# A helical minibinder for ribosomal protein uL1

A proline stands out from a helix of the target, surrounded by glycines, hydrophobic side chains and positive charges. The target is large ribosomal subunit protein uL1 from Leptospira borgpetersenii serovar Hardjo-bovis, and an 81-residue minibinder faces this site with its second and third helices. Every structure and binding effect described here is predicted by computation, not measured.

Target sequence: MQRGKKYKALKEKVDSTKFFNIDQAVELAKSTSYTKFDGTVEIATKVDYKSLQNIRGTISLPHGNGKKVRVLVFCKGDKQNDAKAAGAEFVGDMDLIEKVAGGWTDFDACVATPDMMKDVGKLGPILGRKGLMPKPKAGTVTTDVAKAVNELKSGRVEYRPDKGGVVHLGVGKVSFDNAKLVENIRTVVQTLMRDKPSDAKGDYLKTFSVSPTMGVGVKVDVKELVNTSI

Starting binder: SRRERRVRRILVRIFRRLYRRFLREVRRYRLDDREQQRRWERYFDMFWREYRENGFGEEDYLVALFVADEEWDEMFEELDQ

Modelled complex:
């Protein structure tokens, strides 16, 4: 097995008992990436709190996470220019509605102006199955299409802990400069500490690790990371 | 507001009646995705027709969008079963 041999060899190079500062951890995680594709650099951090279901939020990564978000905007008139200027990949009116109705869904997010929603709502089965339906509460049904497009492309990611209290997040690609990965990681730490419940006791983040996709996890000195990030 | 809550109740009732008819047809006739899409287009047009027939205007439009959004999520779960 490809993973069995390569993984074991790389794991022997990483001292599992050693804790690294974040710069060292990012460099080591990237150097142990063995996949042929540009893998994701992920972090995992254990949160210590009594009510894990109350811990959730969003984090805006300053350098994005490397995933391209292709945005489609349904809007009329001059708003089409606003959407294009904000970076939307597909912008249109009824012609775009008809294209999507025919089964074309090669985009990742969707924005619509309220005056388009009588027509966009007809796409319910197609868009709903793919989680692409614009929603007023999510801010993707809006007259300010440029703002919505910018927010969708901003590198915003949602977080919540798993059953064991661990928050898992992709913070970029192996191809990112180390400085970009470190800045993204510090922003994650800053946001998690800002979102810390006021009644949380002791050290909120218990452990922190960095790993490339399918790679060896590298342990980080979490106390140092928190102190240098906030 | 009291008016917004009344408008919402009426629109929820209309939307639920229409989407339940849609679901019954999907299941009864075993409609594929393309047929479901065509059928839903007609039912969604009927929702807006009933909106107009009830005398709702521009001030009620956002309420209708929120109702459609909330009820659609529920309907989609049933459709996928």

Residues numbered above 100 belong to the target, and lower numbers belong to the binder unless marked otherwise. Each variant is built on and compared with the baseline, the best design so far.

## E70D, W72Y and D73W

On helix 3, E70 forms a salt bridge with the target's K137, D73 forms one with K135, and W72 has no steady partner. With all three edited, computed binding hardly moves, and the starting design remains the baseline.

D70 preserves its bridge, while W73 trades the charge pair for packing on G121 and M133. Elsewhere, Y61 lets go of P114. Gains and losses may cancel.

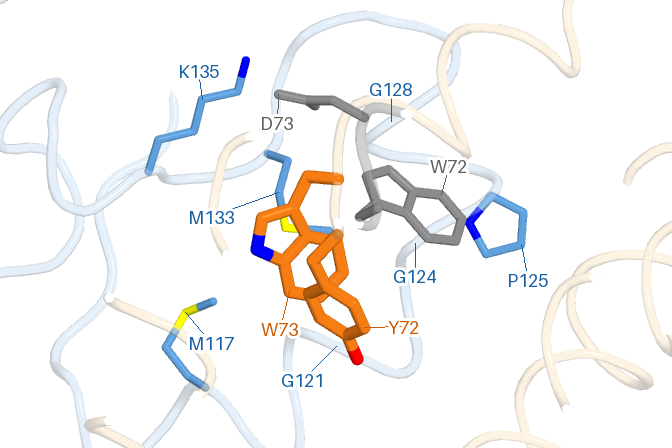
D73W and W72Y, with old side chains in gray, new ones in orange, and target residues including G121, M133 and K135 in blue. The close-ups each come from a single predicted structure, whose polar contacts are dashed; the description keeps to bonds found in a majority of the models.

## W48D

W48, on helix 2, lies against the target's K118. With aspartate in its place, predicted affinity falls.

D48 still touches K118 and adds a salt bridge, but Y61 loses its packing on P114 and K118. A broad ring along the lysine's hydrocarbon stem is probably worth more than an exposed charge pair.

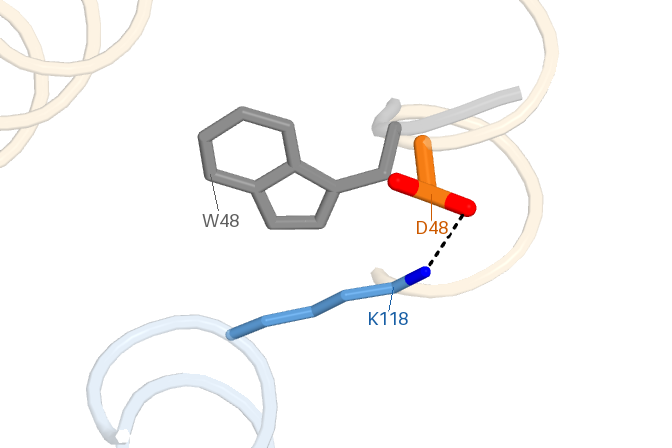
W48D beside the target's K118.

## D33E

This edit lengthens D33, the helix 2 residue that forms a salt bridge with the target's R129. The predicted effect is neutral, and the edit is not kept.

E33 rests against R129 without the bridge, and F76 picks up P125. The added packing may offset the lost charge pair.

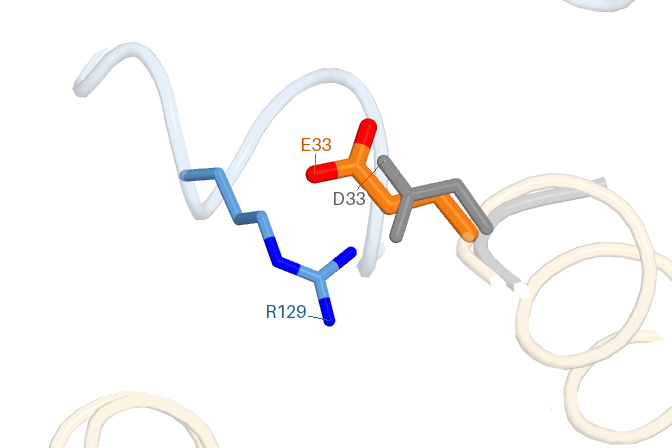
D33E next to the target's R129.

## W40L

W40, on helix 2, covers the target's K122 and the prominent proline, P125, while hydrogen bonding to the backbone of G121. Leucine here is predicted to diminish binding sharply.

The binder can no longer be placed reliably, so its new contacts are unknown. Glycine leaves the target's backbone accessible, and tryptophan seems to exploit this with a flat face and a ring NH, both of which leucine lacks.

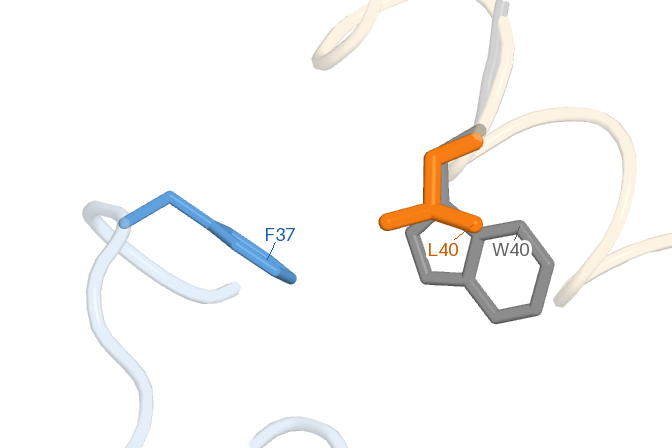
W40L, with the old binder overlaid on the new pose and the target's F37 drawn.

## Q37N, E59R and W72F

Q37, on helix 2, hydrogen bonds to the backbone of the target's K122 and touches I126. Neither E59 nor W72 has a lasting target contact. The variant carrying all three edits ranks far worse.

No trustworthy pose emerges. Asparagine may be too short and polar for its surroundings, arginine adds positive charge against a basic site, and phenylalanine could alter the binder's own packing. None can be singled out.

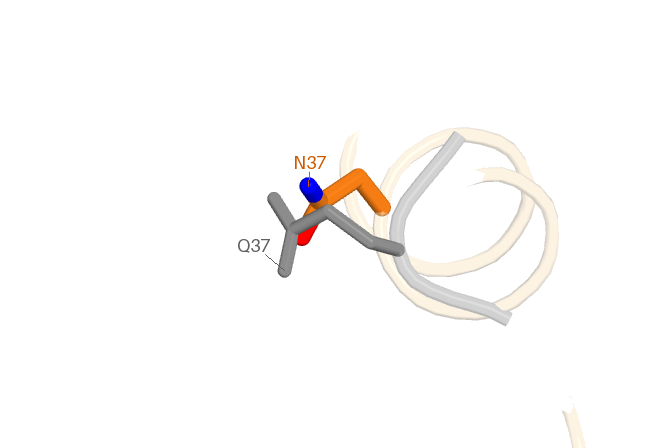
Q37N, with the old binder overlaid on the new pose and no target residue near enough to draw.

## W72Y

W72, which has no steady hold on the target, now changes alone. Predicted affinity stays about level, and tryptophan is retained.

Y72 hydrogen bonds to the backbone of the target's G121 and touches M133. These contacts look useful and do not explain the lack of improvement.

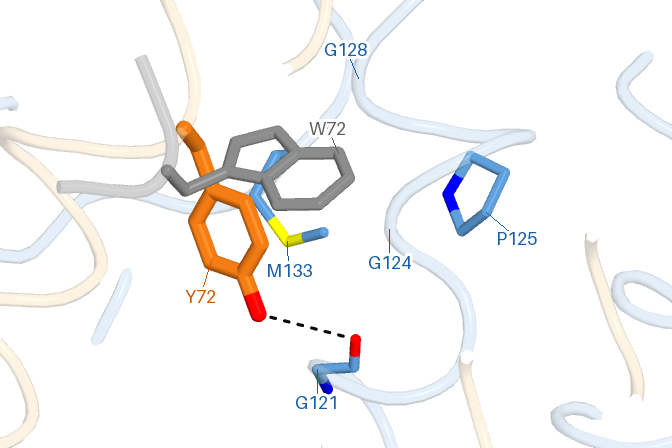
W72Y among target residues including G121, P125 and M133.

## F66E

F66, on helix 3, leans on the target's P136 and K137. Swapping it for glutamate leaves computed binding essentially unchanged, so the baseline stands.

E66 finds no regular partner, even with a lysine nearby. The ring's packing apparently contributes little.

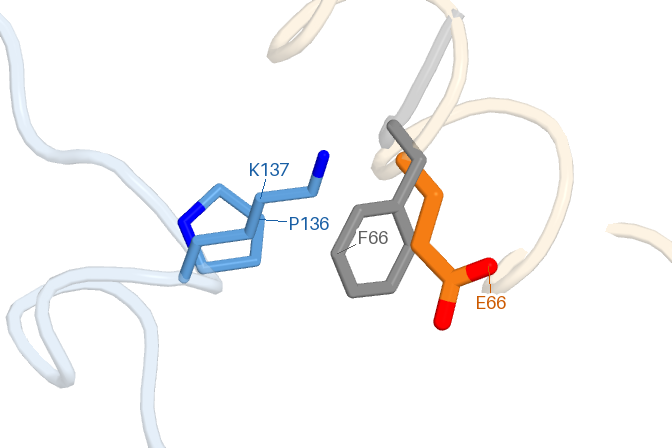
F66E near the target's P136 and K137.

## Q37L

Leucine replaces Q37, whose side chain touches the target's I126 and hydrogen bonds to the K122 backbone. Computed binding goes up, and this variant becomes the baseline.

L37 gives up the hydrogen bond and nestles among A101, L123, P125 and I126, while E41 gains a salt bridge with K122. This hydrophobic patch probably prefers a nonpolar partner, since burying an amide means stripping away its water.

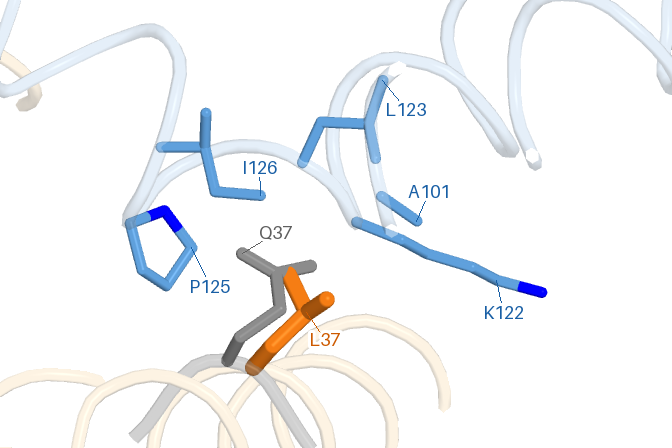
Q37L with the target's A101, K122, L123, P125 and I126.

## D33E, L37V and E41A

Along helix 2, D33 pairs with the target's R129, L37 covers the hydrophobic patch, and E41 bridges to K122. Together the three edits are predicted to boost binding, and all are carried forward.

E33 holds the R129 bridge and also reaches I126. V37 keeps P125 and I126, and A41 touches K122 without a charge pair. On helix 3, D69 gains a bridge to K135 and W72 shifts onto P125. Smaller side chains at 37 and 41 may let the helices settle differently. D33E alone was neutral on the starting design, and the gain cannot be assigned to any one edit.

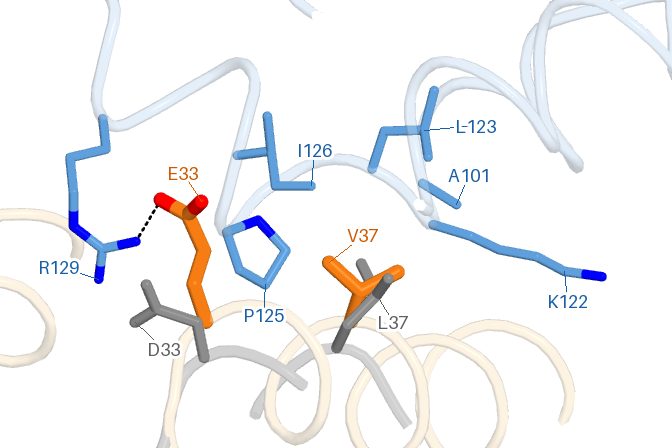
L37V and D33E with target residues including P125, I126 and R129.

## R34L

R34, on helix 2, rests on the target's G102. The leucine variant ranks about the same and is set aside.

L34 touches the same glycine, which suggests that this contact does not depend on arginine's charge.

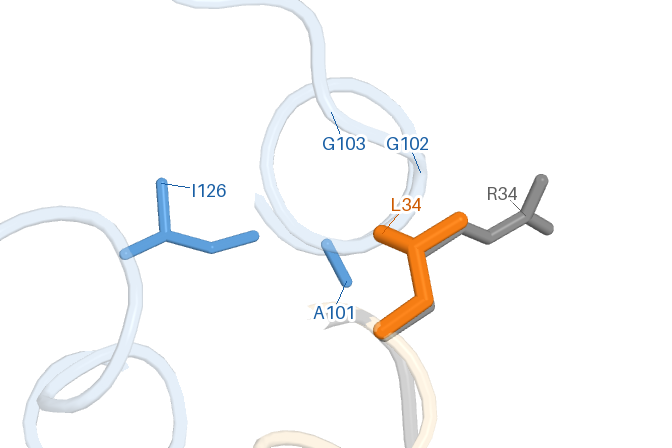
R34L near the target's A101, G102, G103 and I126.

## R34Y, W48Y and L65V

In the baseline, R34 meets the target's G102, W48 meets K118, and L65 on helix 3 spans P114 and M117. The predicted effect of editing all three is strongly negative.

Both tyrosines keep their predecessors' partners, but V65 reaches only M117. Y61 also loses its packing on P114 and K118, although it gains a hydrogen bond to the K118 backbone. Looser packing around P114 and K118 is a plausible cause, with each edit's share unknown.

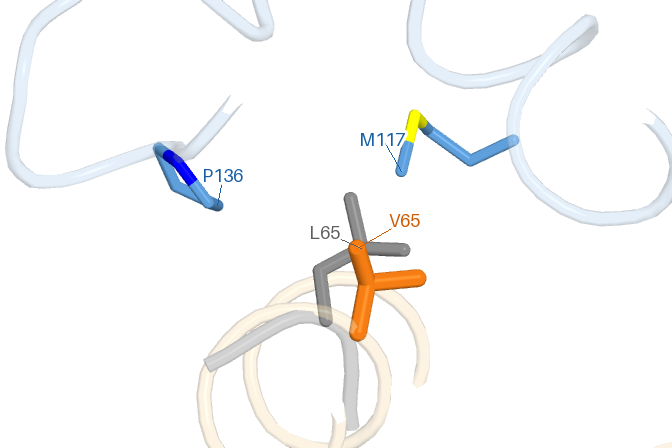
L65V with the target's M117 and P136, the old binder overlaid on the new pose.

## F76Q

F76, late in helix 3, lies against the target's G128 and R129. With glutamine there, predicted affinity rises slightly, and the edit joins the baseline.

Q76 makes no persistent contact, and the bridge from D80 to R129 disappears. The contacts do not account for this small gain.

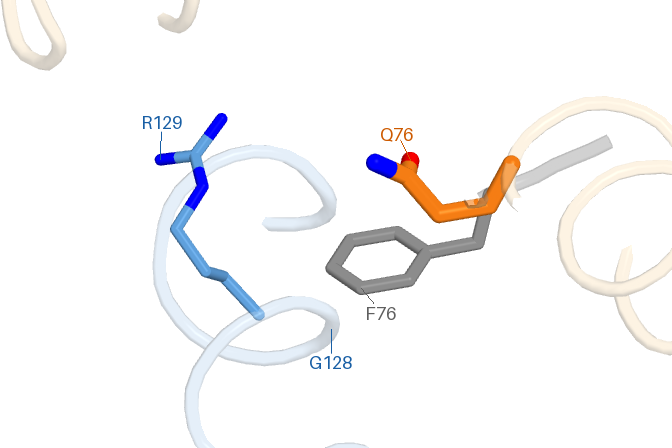
F76Q beside the target's G128 and R129.

## R34L, L62W and F66Y

R34 now hydrogen bonds to the backbone of the target's G102, L62 has no steady partner, and F66 sits on P136 and K137. The three edits bring no appreciable change in computed binding and are not kept.

L34 touches G102, W62 reaches P114 and V141, and Y66 packs as phenylalanine did. Covering more of the target here seems to add little, unless the lost hydrogen bond masks a benefit.

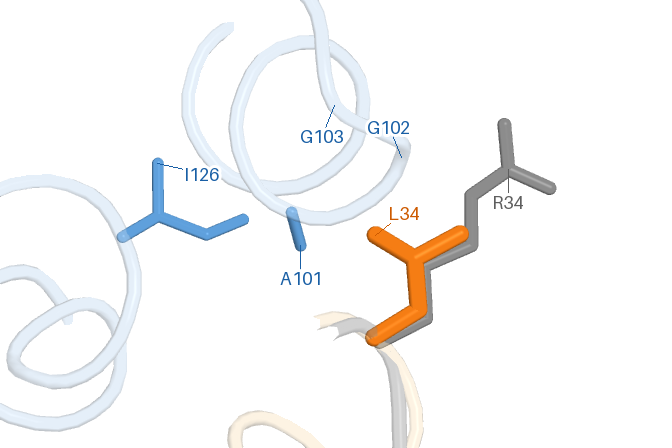
R34L with the target's A101, G102, G103 and I126.

## W48D on the current baseline

W48 still lies along the target's K118 when aspartate is tried again. Computed binding goes down steeply, and tryptophan stays.

This time the model yields no dependable placement. Losses on two different baselines support the inference that the ring's packing matters more than a complementary charge.

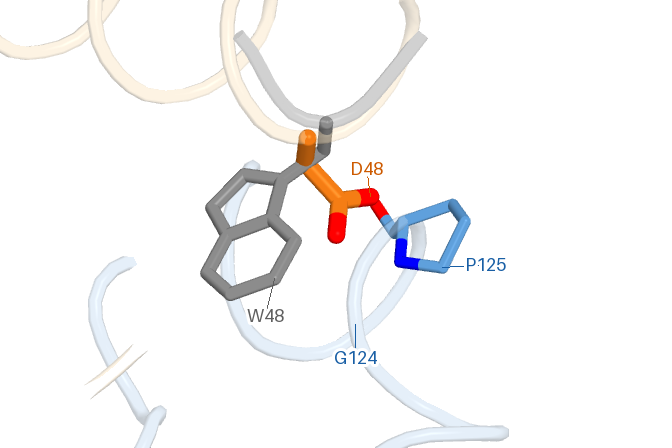
W48D, with the old binder overlaid on the new pose and the target's G124 and P125 drawn.

## F66N

Asparagine replaces the F66 ring that rests on the target's P136 and K137. The variant ranks roughly level with the baseline and does not replace it.

N66 keeps only P136. Elsewhere, Q36 loses its hydrogen bond to R129 and L65 slips off P114. As with glutamate and tyrosine, the position appears tolerant.

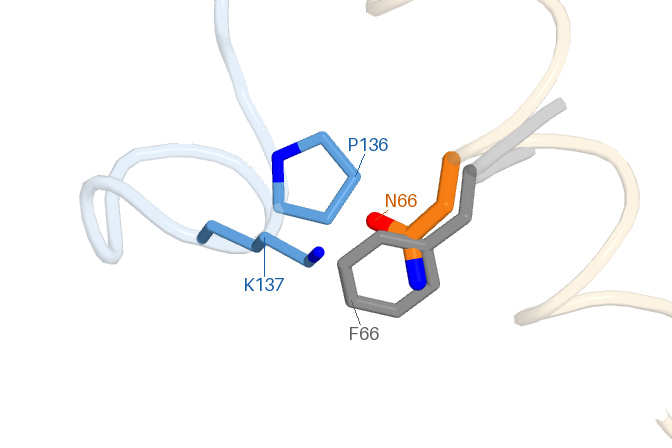
F66N beside the target's P136 and K137.

## The resulting design

The best design overall is the F76Q variant, which differs from the start by D33E, Q37V, E41A and F76Q. It ranks far better than the starting binder, and its interface is predicted with confidence.

Final binder: SRRERRVRRILVRIFRRLYRRFLREVRRYRLDEREQVRRWARYFDMFWREYRENGFGEEDYLVALFVADEEWDEMQEELDQ

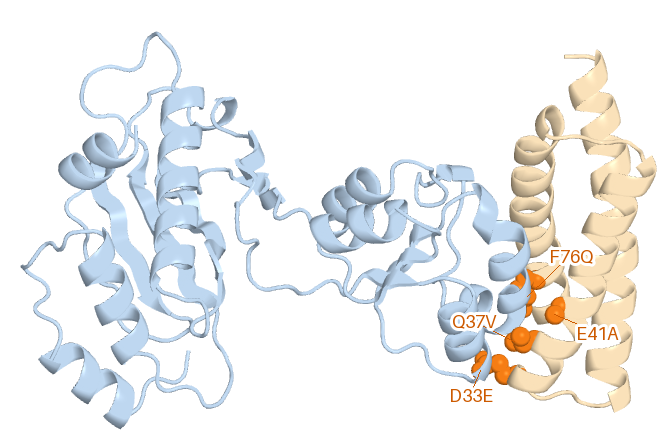
The whole final complex, with the target in pale blue, the binder in pale orange, and side chains that differ from the start as orange spheres.

## What this target wants from a binder

The predictions favor a hydrophobic stripe on binder helix 2, laid along the target from K118 to I126. The clearest preferences are tryptophan at 40, covering P125 and bonding to the G121 backbone, and tryptophan at 48, against K118. Position 37 does well with leucine or valine against P125 and I126. F44, Y61 and L65 extend the packing toward P114, though none is tested alone.

Acidic residues border this core, pairing E33 with the target's R129, D45 with K122, D69 and D73 with K135, and E70 with K137. Individual bridges appear negotiable: alanine at 41 is favored in combination with E33 and V37, despite giving one up. Position 66 accepts varied side chains, 34 accepts leucine, and glutamine is slightly preferred to phenylalanine at 76.

The predictions argue against shrinking W40 to leucine or exchanging W48 for an acid merely because a lysine is near. They also disfavor the combinations Q37N, E59R and W72F, and R34Y, W48Y and L65V. Although the site is rich in positive charge, modelled binding seems to rest chiefly on well-fitted aromatic and aliphatic side chains.